The starting design is a 113-residue nanobody that sits against helices and neighbouring loops of its target, a hotdog fold thioesterase from Bacteroidota. All structures here are predicted, and every binding outcome is computed from them rather than measured.

Target sequence: MTKEEKLAHFNAISTNTLMETLEIKYIDFGEDWVKASMPVNSRVHQPVGLLHGGATVALCESLGSGASMMFVDDPDKYVAVGIEISANHVRSITKGMVYCTGKIIHKGRSTHLWEMKVEDENGKLISFCKMTNMIVPRASKQK

Starting nanobody: QVQLQESGGGLVQAGGSLRLSCAASGNIDSLYYIGWYRQAPGKEREFVAAINDGGRTAYADSVKGRFTISRDNAKNTVYLQMNSLKPEDTAVYYCASSLLRYWGQGTQVTVSS

Predicted complex (target, then binder):
Amino acid sequence: MTKEEKLAHFNAISTNTLMETLEIKYIDFGEDWVKASMPVNSRVHQPVGLLHGGATVALCESLGSGASMMFVDDPDKYVAVGIEISANHVRSITKGMVYCTGKIIHKGRSTHLWEMKVEDENGKLISFCKMTNMIVPRASKQK
Amino acid sequence: QVQLQESGGGLVQAGGSLRLSCAASGNIDSLYYIGWYRQAPGKEREFVAAINDGGRTAYADSVKGRFTISRDNAKNTVYLQMNSLKPEDTAVYYCASSLLRYWGQGTQVTVSS
Repeated sequence: MTKEEKLAHFNAISTNTLMETLEIKYIDFGEDWVKASMPVNSRVHQPVGLLHGGATVALCESLGSGASMMFVDDPDKYVAVGIEISANHVRSITKGMVYCTGKIIHKGRSTHLWEMKVEDENGKLISFCKMTNMIVPRASKQK
Repeated sequence: QVQLQESGGGLVQAGGSLRLSCAASGNIDSLYYIGWYRQAPGKEREFVAAINDGGRTAYADSVKGRFTISRDNAKNTVYLQMNSLKPEDTAVYYCASSLLRYWGQGTQVTVSS
């Protein structure tokens, strides 16, 4: 299917989730990478008006967990579940947009490893993240 | 291998209703999301609605409040109830599953003025 159809699917299933609450949108897909955006406004500020580091981590978690499903051999039987995420927040931002670009570094049978860069509208690094997903059987077989 | 088969399309007057069915067969003890897409002539295929195996639903803005997606797990069938139909809903409606890996052949819905 086309890139546009993939974007529509992933953004549609993000409704009524944390991704909708934070206005996280998938904006591009590549062969081994994915990109999402999040606006920076009072909905994601910490108490002194900077982008909350936790909101940045939620953007990265959402992108990696969703995008791993593109690399699962049988998504009807297996699901990617986040088991670890770490982030270094290197620059503050108060407004505008941030963009998370994730690259899948390792596509194992049981694990996916993601590297993510969060950048502002000018390409300046805001945060660097690493995330591990575990690929596990879907529980629907078991009720 | 999953097979999807749509049914329930047809001709209906504006303001009317139709119910589409998507019967899934083959090796489908669990589906991530199954949903409906539509394509009008000369337009790109667009998202309509989706439902997962836990009953979570998603809708395109253009159909919210008018269309309802539901699932009968015993029959392994997904339904799209389309109410208050408009001429702009005219399209071929496709059922799709497994990150758009499996598609049905489509069913025509035509809404006349």

Numbering is sequential along each chain and follows no antibody scheme. In CDR3, Leu99 rests on target His9, Met69, Met70 and Pro75, Leu100 lies against target Met1 and Glu5, and Ser98 hydrogen bonds to target Asp76. In CDR1, Tyr32 meets target Met69, Asp76 and Arg138, while Tyr33 covers target Ile13. Asp53 in CDR2 forms a salt bridge with target Arg138. The framework also participates, with Tyr37, Arg45, Phe47 and Trp103 engaging target His9, Glu5, Ala12 and Met1, respectively. Each candidate is made from, and compared with, the best design so far, called the reference.

Ala58→Gly in CDR2 is predicted to be deleterious. The alanine only grazes target Ala12, Ile13 and Thr15, yet without its methyl group the nanobody cannot be placed reliably. Glycine may loosen the backbone here, since such light contacts hardly explain the loss. The starting design remains the reference.

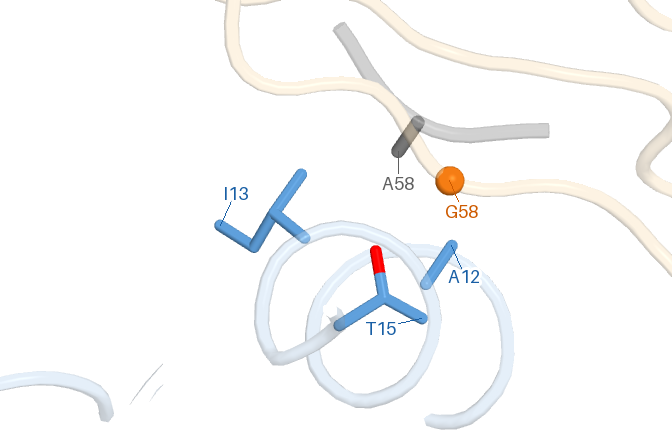
Ala58→Gly beside target Ala12, Ile13 and Thr15, with the old side chain in gray, the new in orange and target residues in blue. These views use one predicted model apiece and draw its polar contacts as dashes; only those that persist from model to model count as bonds in the text.

With Ser30→Asn in CDR1, predicted affinity rises. The serine makes only marginal contact with target Asp76 and Arg138, whereas the asparagine hydrogen bonds through its backbone to target Arg138. The benefit may therefore lie in how the loop is positioned. Asn30 is carried forward.

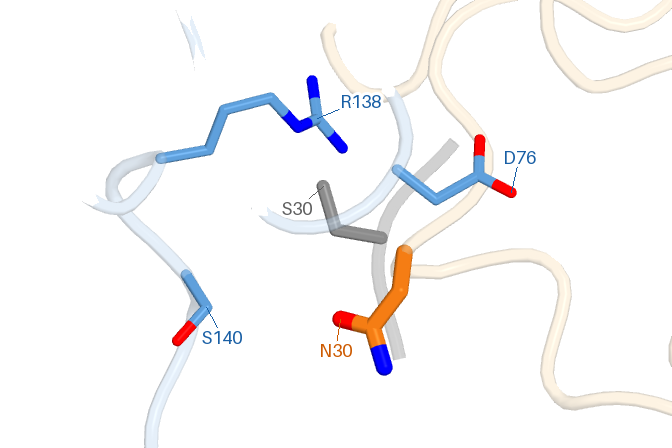
Ser30→Asn with target Asp76, Arg138 and Ser140.

The CDR3 pair Ser98→Trp and Arg101→Met is expected to hurt severely. In the reference, Ser98 hydrogen bonds to target Asp76, while Arg101 bonds to the backbone of target Val72 and Asp73 and leans on target Pro75. The candidate has no dependable pose and is dropped. Added bulk or lost hydrogen bonding could be responsible, but the mutations cannot be judged separately.

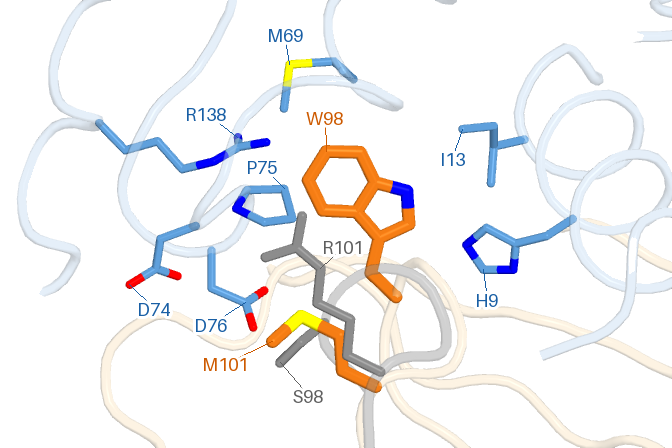
Ser98→Trp and Arg101→Met near target His9, Asp74, Pro75 and Asp76.

Leu100→Gly in CDR3 is predicted to be beneficial. The leucine's packing against target Met1 and Glu5 shrinks to a faint contact with that methionine. In exchange, framework Tyr37 settles on target Glu5, and Phe47 on target Ala8 and His9. Removing the side chain apparently lets the framework sit closer to this helix. The candidate becomes the reference.

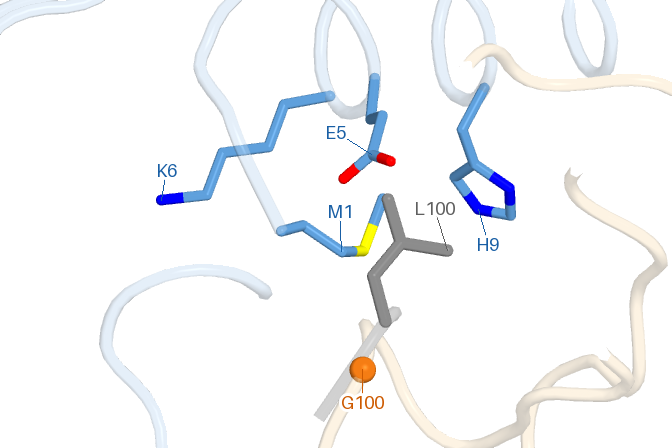
Leu100→Gly with target Met1, Glu5, Lys6 and His9.

Gly100→Lys makes predicted affinity fall sharply. A long, positively charged side chain replaces a residue that just reaches target Met1, and no reliable pose results. Crowding or charge may be at fault, although there are no trustworthy new contacts to confirm either. Gly100 stays.

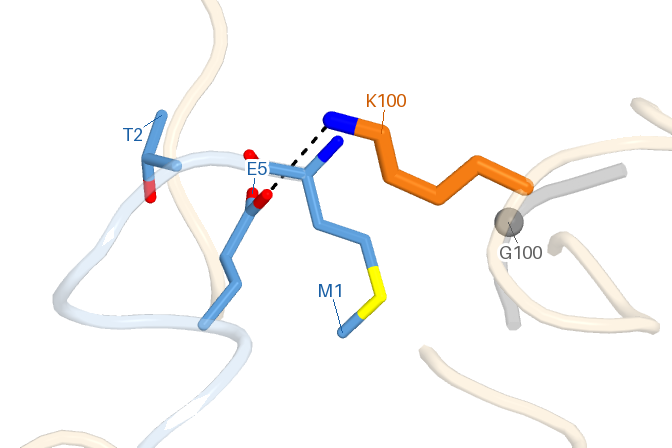
Gly100→Lys beside target Met1, Thr2 and Glu5.

Leu99→Ala, also in CDR3, is predicted to be strongly deleterious. The leucine lies against target Met1, Phe10 and Pro75, of which alanine reaches only the proline. Binder Ser98 loses its bond to target Asp76, Tyr32 shifts from target Pro75 to Arg138, and framework Glu44 approaches the like-charged target Glu4. The leucine seems to be a hydrophobic anchor that also positions other contacts, and it is retained.

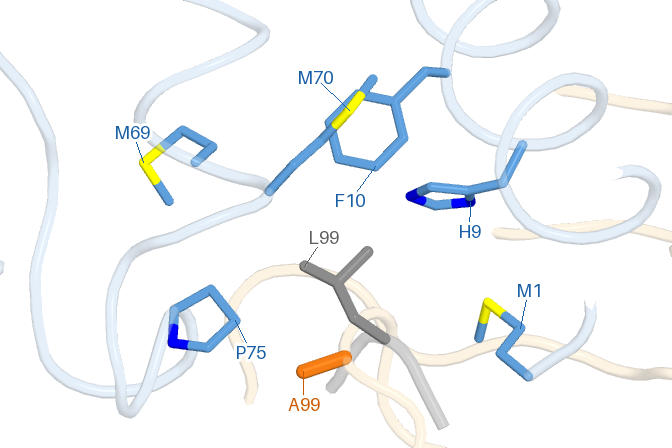
Leu99→Ala among target Met1, Phe10, Met69 and Pro75.

For Gly100→Trp, predicted affinity falls steeply. The indole packs against target Met1, Lys6 and His9, and binder Tyr32 and Trp103 gain contact with target Arg138 and Met1, respectively. However, Tyr37 comes away from target Glu5. This suggests that close seating of the framework is worth more than the added packing, and the reference is unchanged.

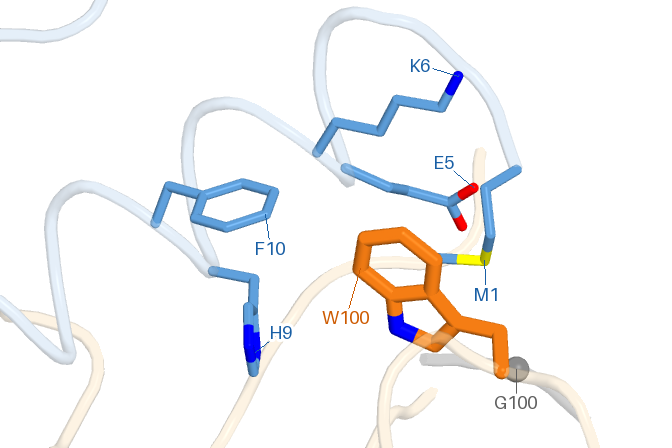
Gly100→Trp with target Met1, Glu5, Lys6 and His9.

Combining Leu99→Ile with Tyr102→His in CDR3 is expected to hurt greatly. Isoleucine contacts target Met69 and Met70 in place of Met1, Phe10 and Pro75, and binder Glu44 again nears target Glu4. Either residue at position 102 only skims target Asp76. The contacts point toward a poor fit for the β-branched isoleucine, though its effect is not isolated. Neither mutation is kept.

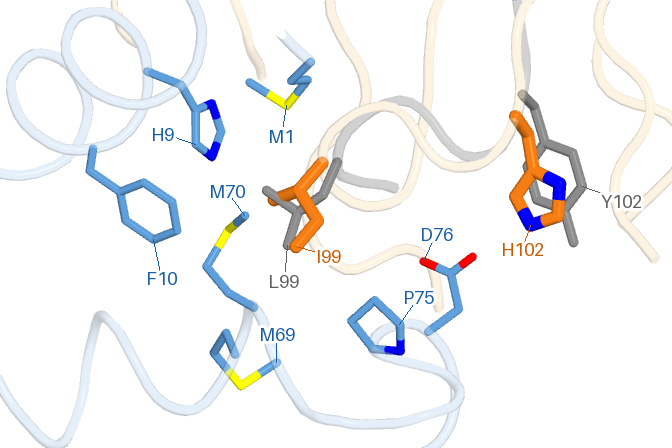
Leu99→Ile and Tyr102→His near target Phe10, Met69, Met70, Pro75 and Asp76.

Tyr32→Leu in CDR1 is predicted to be neutral. Leucine gives up the ring's packing on target Met69 and Pro75 and rests on target Arg138 instead, while its backbone keeps the hydrogen bond to target Asp76. An aromatic ring thus appears dispensable here, but with no gain the reference keeps Tyr32.

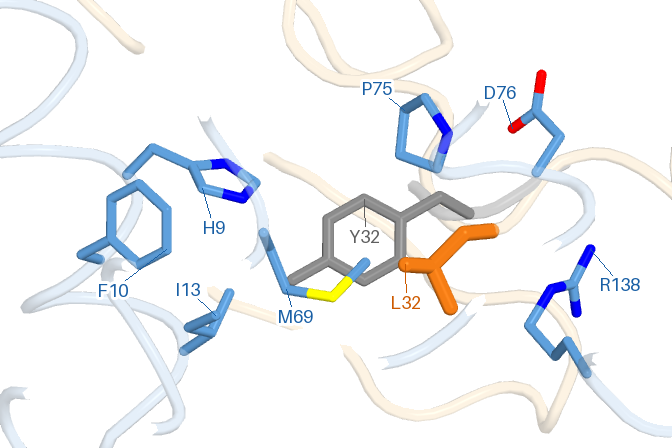
Tyr32→Leu with target Met69, Pro75, Asp76 and Arg138.

Gly100→Phe is expected to hurt. Like tryptophan, phenylalanine reaches target Met1, Lys6 and His9, well beyond glycine's slight contact, while Tyr37 loses its hold on target Glu5. Binder Glu44 also moves close to target Glu4. Bulk again seems to disturb the framework's fit, and glycine is retained.

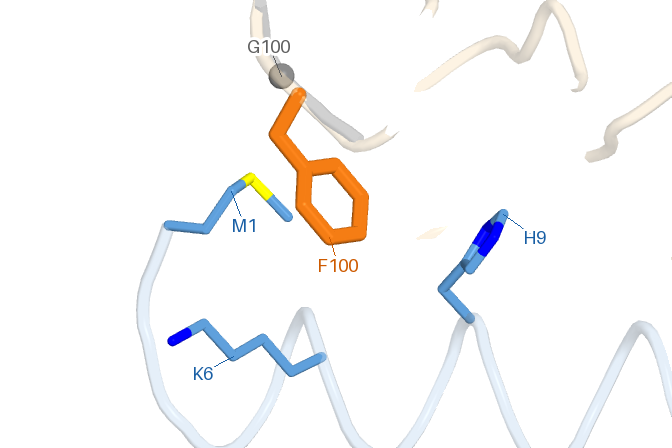
Gly100→Phe against target Met1, Lys6 and His9.

Arg56→Tyr in CDR2 leaves predicted affinity essentially unchanged. The arginine hydrogen bonds to the backbone of target Ile13 and Thr15, whereas the tyrosine finds no lasting partner. Those bonds may add little overall, perhaps because water can satisfy the same groups. Arg56 remains.

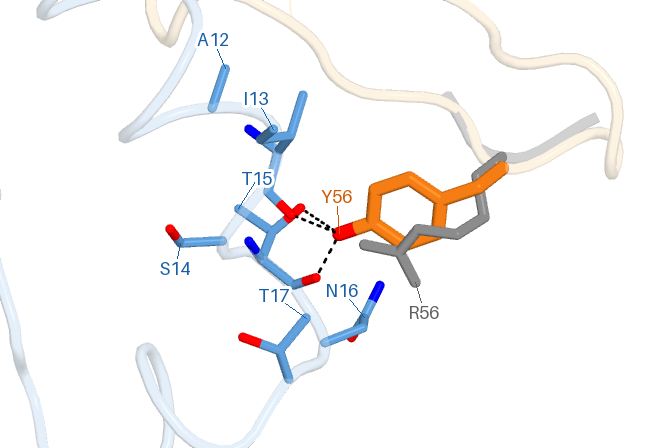
Arg56→Tyr alongside target Ile13, Thr15, Asn16 and Thr17.

Together, Tyr33→Ala in CDR1 and Ala58→Gly in CDR2 are expected to help. In the reference, Tyr33 presses on target His9 and Ile13, and Ala58 on target Ala12 and Ile13. The smaller replacements keep only glancing contacts, while Arg56 gains packing on target Thr17. Gly58 was unfavorable alone in the starting design, so its effect may depend on its surroundings, or Ala33 may outweigh its cost. A closer fit to the helix is plausible, but neither mutation can be credited individually. Both enter the reference.

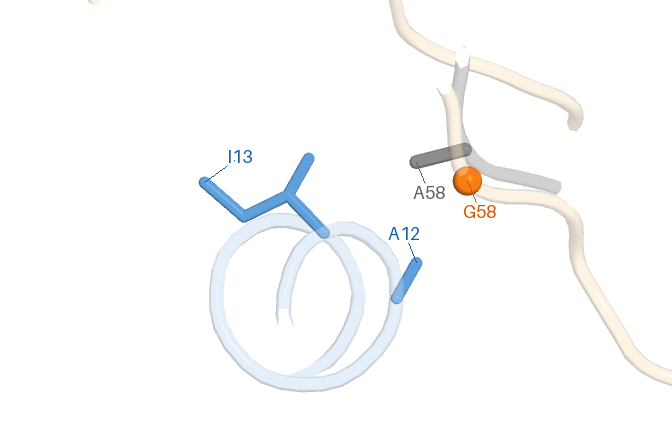
Ala58→Gly next to target Ala12 and Ile13.

Ser98→His with Gly100→Ser is predicted to be highly deleterious. The pair removes the hydroxyl that bonds to target Asp76 and adds a side chain near target Met1. The resulting pose is too uncertain to interpret. Both CDR3 positions grow, so either could crowd the interface, and the candidate is set aside.

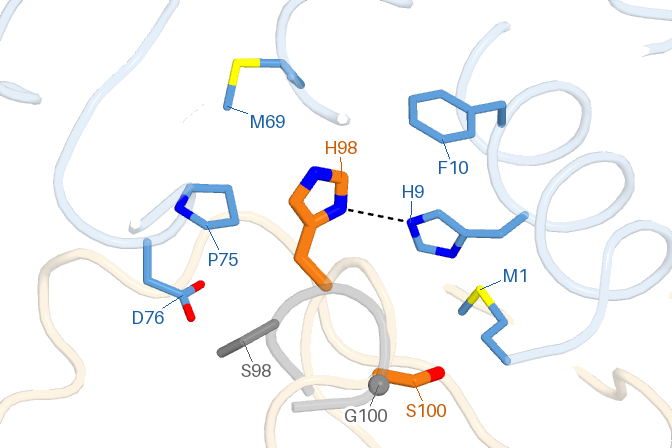
Ser98→His and Gly100→Ser with target Met1, His9, Phe10 and Asp76.

When Ser98→Arg accompanies Arg101→Ser, predicted affinity falls by a wide margin. Arg98 trades the bond to target Asp76 for packing on target His9 and Phe10, and brings its positive charge near target Arg138. Ser101 loses the arginine's packing and salt bridge with target Asp74. New contacts from binder Tyr37 and Ala50 to target His9 apparently fail to offset the poorer charge match. Neither mutation is adopted.

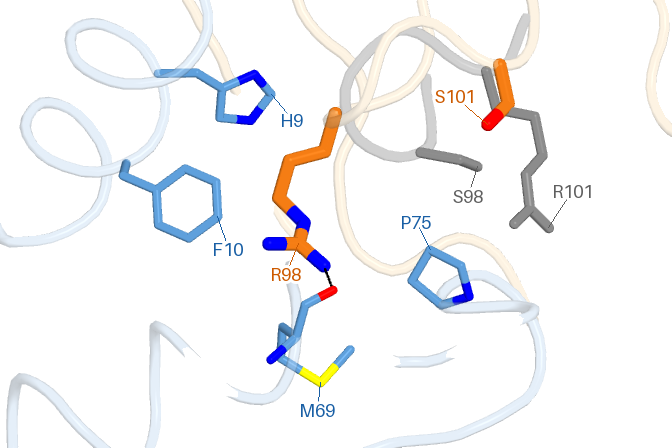
Ser98→Arg and Arg101→Ser near target His9, Phe10, Met69 and Pro75, with the old binder laid onto the new pose.

Pairing Tyr32→Phe with Arg56→Glu is expected to hurt badly. In the reference, Tyr32 contacts target Met69, Pro75 and Asp76, and Arg56 lies along target Ile13 and Thr17 while bonding to the backbone of target Thr15. The candidate cannot be positioned with confidence. Each site tolerated a different substitution earlier, so the charge reversal is a reasonable suspect, but the missing hydroxyl cannot be excluded. The reference stands.

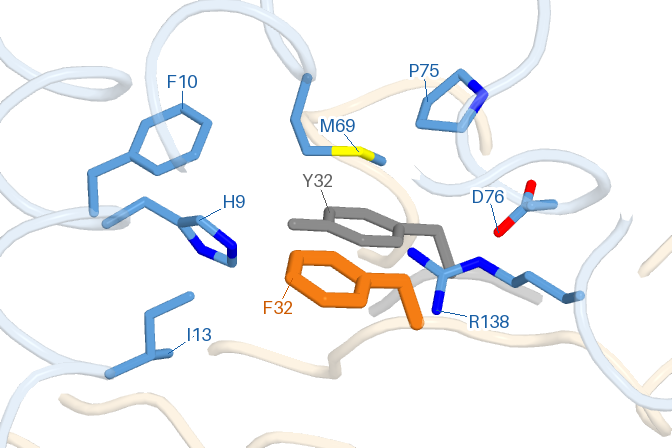
Tyr32→Phe among target Met69, Pro75, Asp76 and Arg138.

Asp29→Tyr in CDR1 has no clear effect on predicted affinity. The aspartate rests on target Lys141 and bonds through its backbone to target Arg138, while tyrosine merely brushes both. The contacts do not explain why this loss is tolerated. Asp29 is kept.

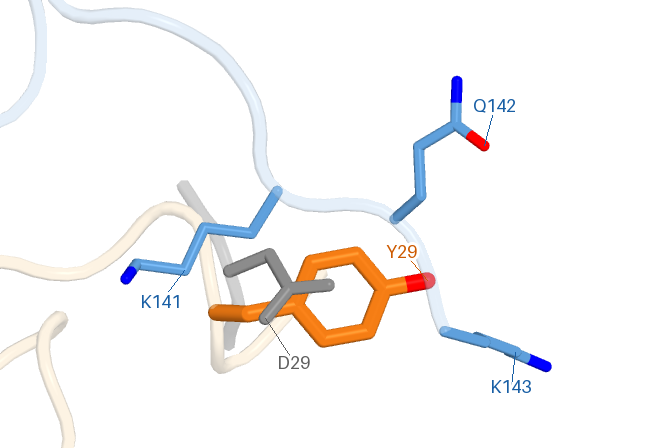
Asp29→Tyr beside target Lys141, Gln142 and Lys143.

Asn30→Ser in CDR1 with Gly54→Asn in CDR2 is predicted to be neutral. Restoring serine removes the backbone bond to target Arg138, and position 54 stays at the fringe of target Lys141. Either that bond matters less in this background or Asn54 compensates in a way the contacts do not show. The reference is retained.

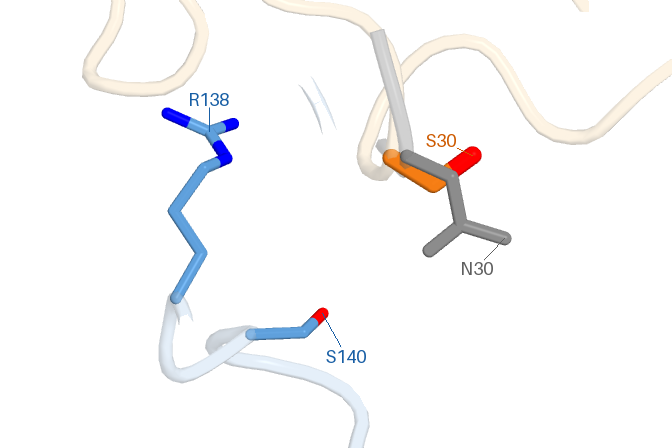
Asn30→Ser with target Arg138 and Ser140.

The best design carries Ser30→Asn, Tyr33→Ala, Ala58→Gly and Leu100→Gly. Its interface is modelled with confidence, and it is predicted to bind far better than the starting nanobody.

Final nanobody: QVQLQESGGGLVQAGGSLRLSCAASGNIDNLYAIGWYRQAPGKEREFVAAINDGGRTGYADSVKGRFTISRDNAKNTVYLQMNSLKPEDTAVYYCASSLGRYWGQGTQVTVSS

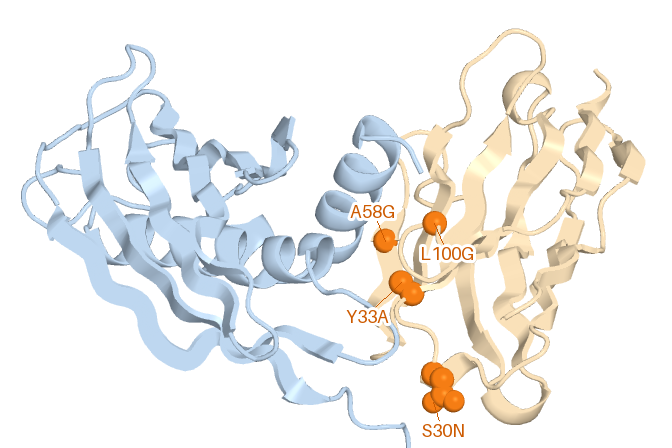
The final complex, with the target in pale blue, the binder in pale orange and side chains that differ from the start as orange spheres.

The predictions favor a binder whose framework lies close against the target's N-terminal helix. Aromatic Tyr37, Phe47 and Trp103 together cover target Met1, Glu5, Ala8, His9 and Ala12, and Arg45 pairs with target Glu5, although these framework positions were never varied. Small residues appear to allow this fit. Glycine is preferred at position 100 over leucine, phenylalanine, tryptophan and lysine, and Ala33 with Gly58 is favored as a pair.

In CDR3, the predictions favor leucine at 99 against target Phe10 and Pro75, a small hydrogen-bonding serine at 98 for target Asp76, and a positive arginine at 101 for target Asp74. Support for the latter two comes only from paired mutations. Target Arg138 is held by the acidic binder Asp53, also never varied, and by the backbone of binder residues 29 and 30, with asparagine at 30 helpful in at least the starting background. Binder positions 29, 32 and 56 each accept some change. The changes to avoid are bulk at 100, even when it adds contacts, and shortening of Leu99. Less certainly, the predictions also disfavor isoleucine at 99, larger residues at 98, loss of the positive charge at 101 and a negative charge at 56.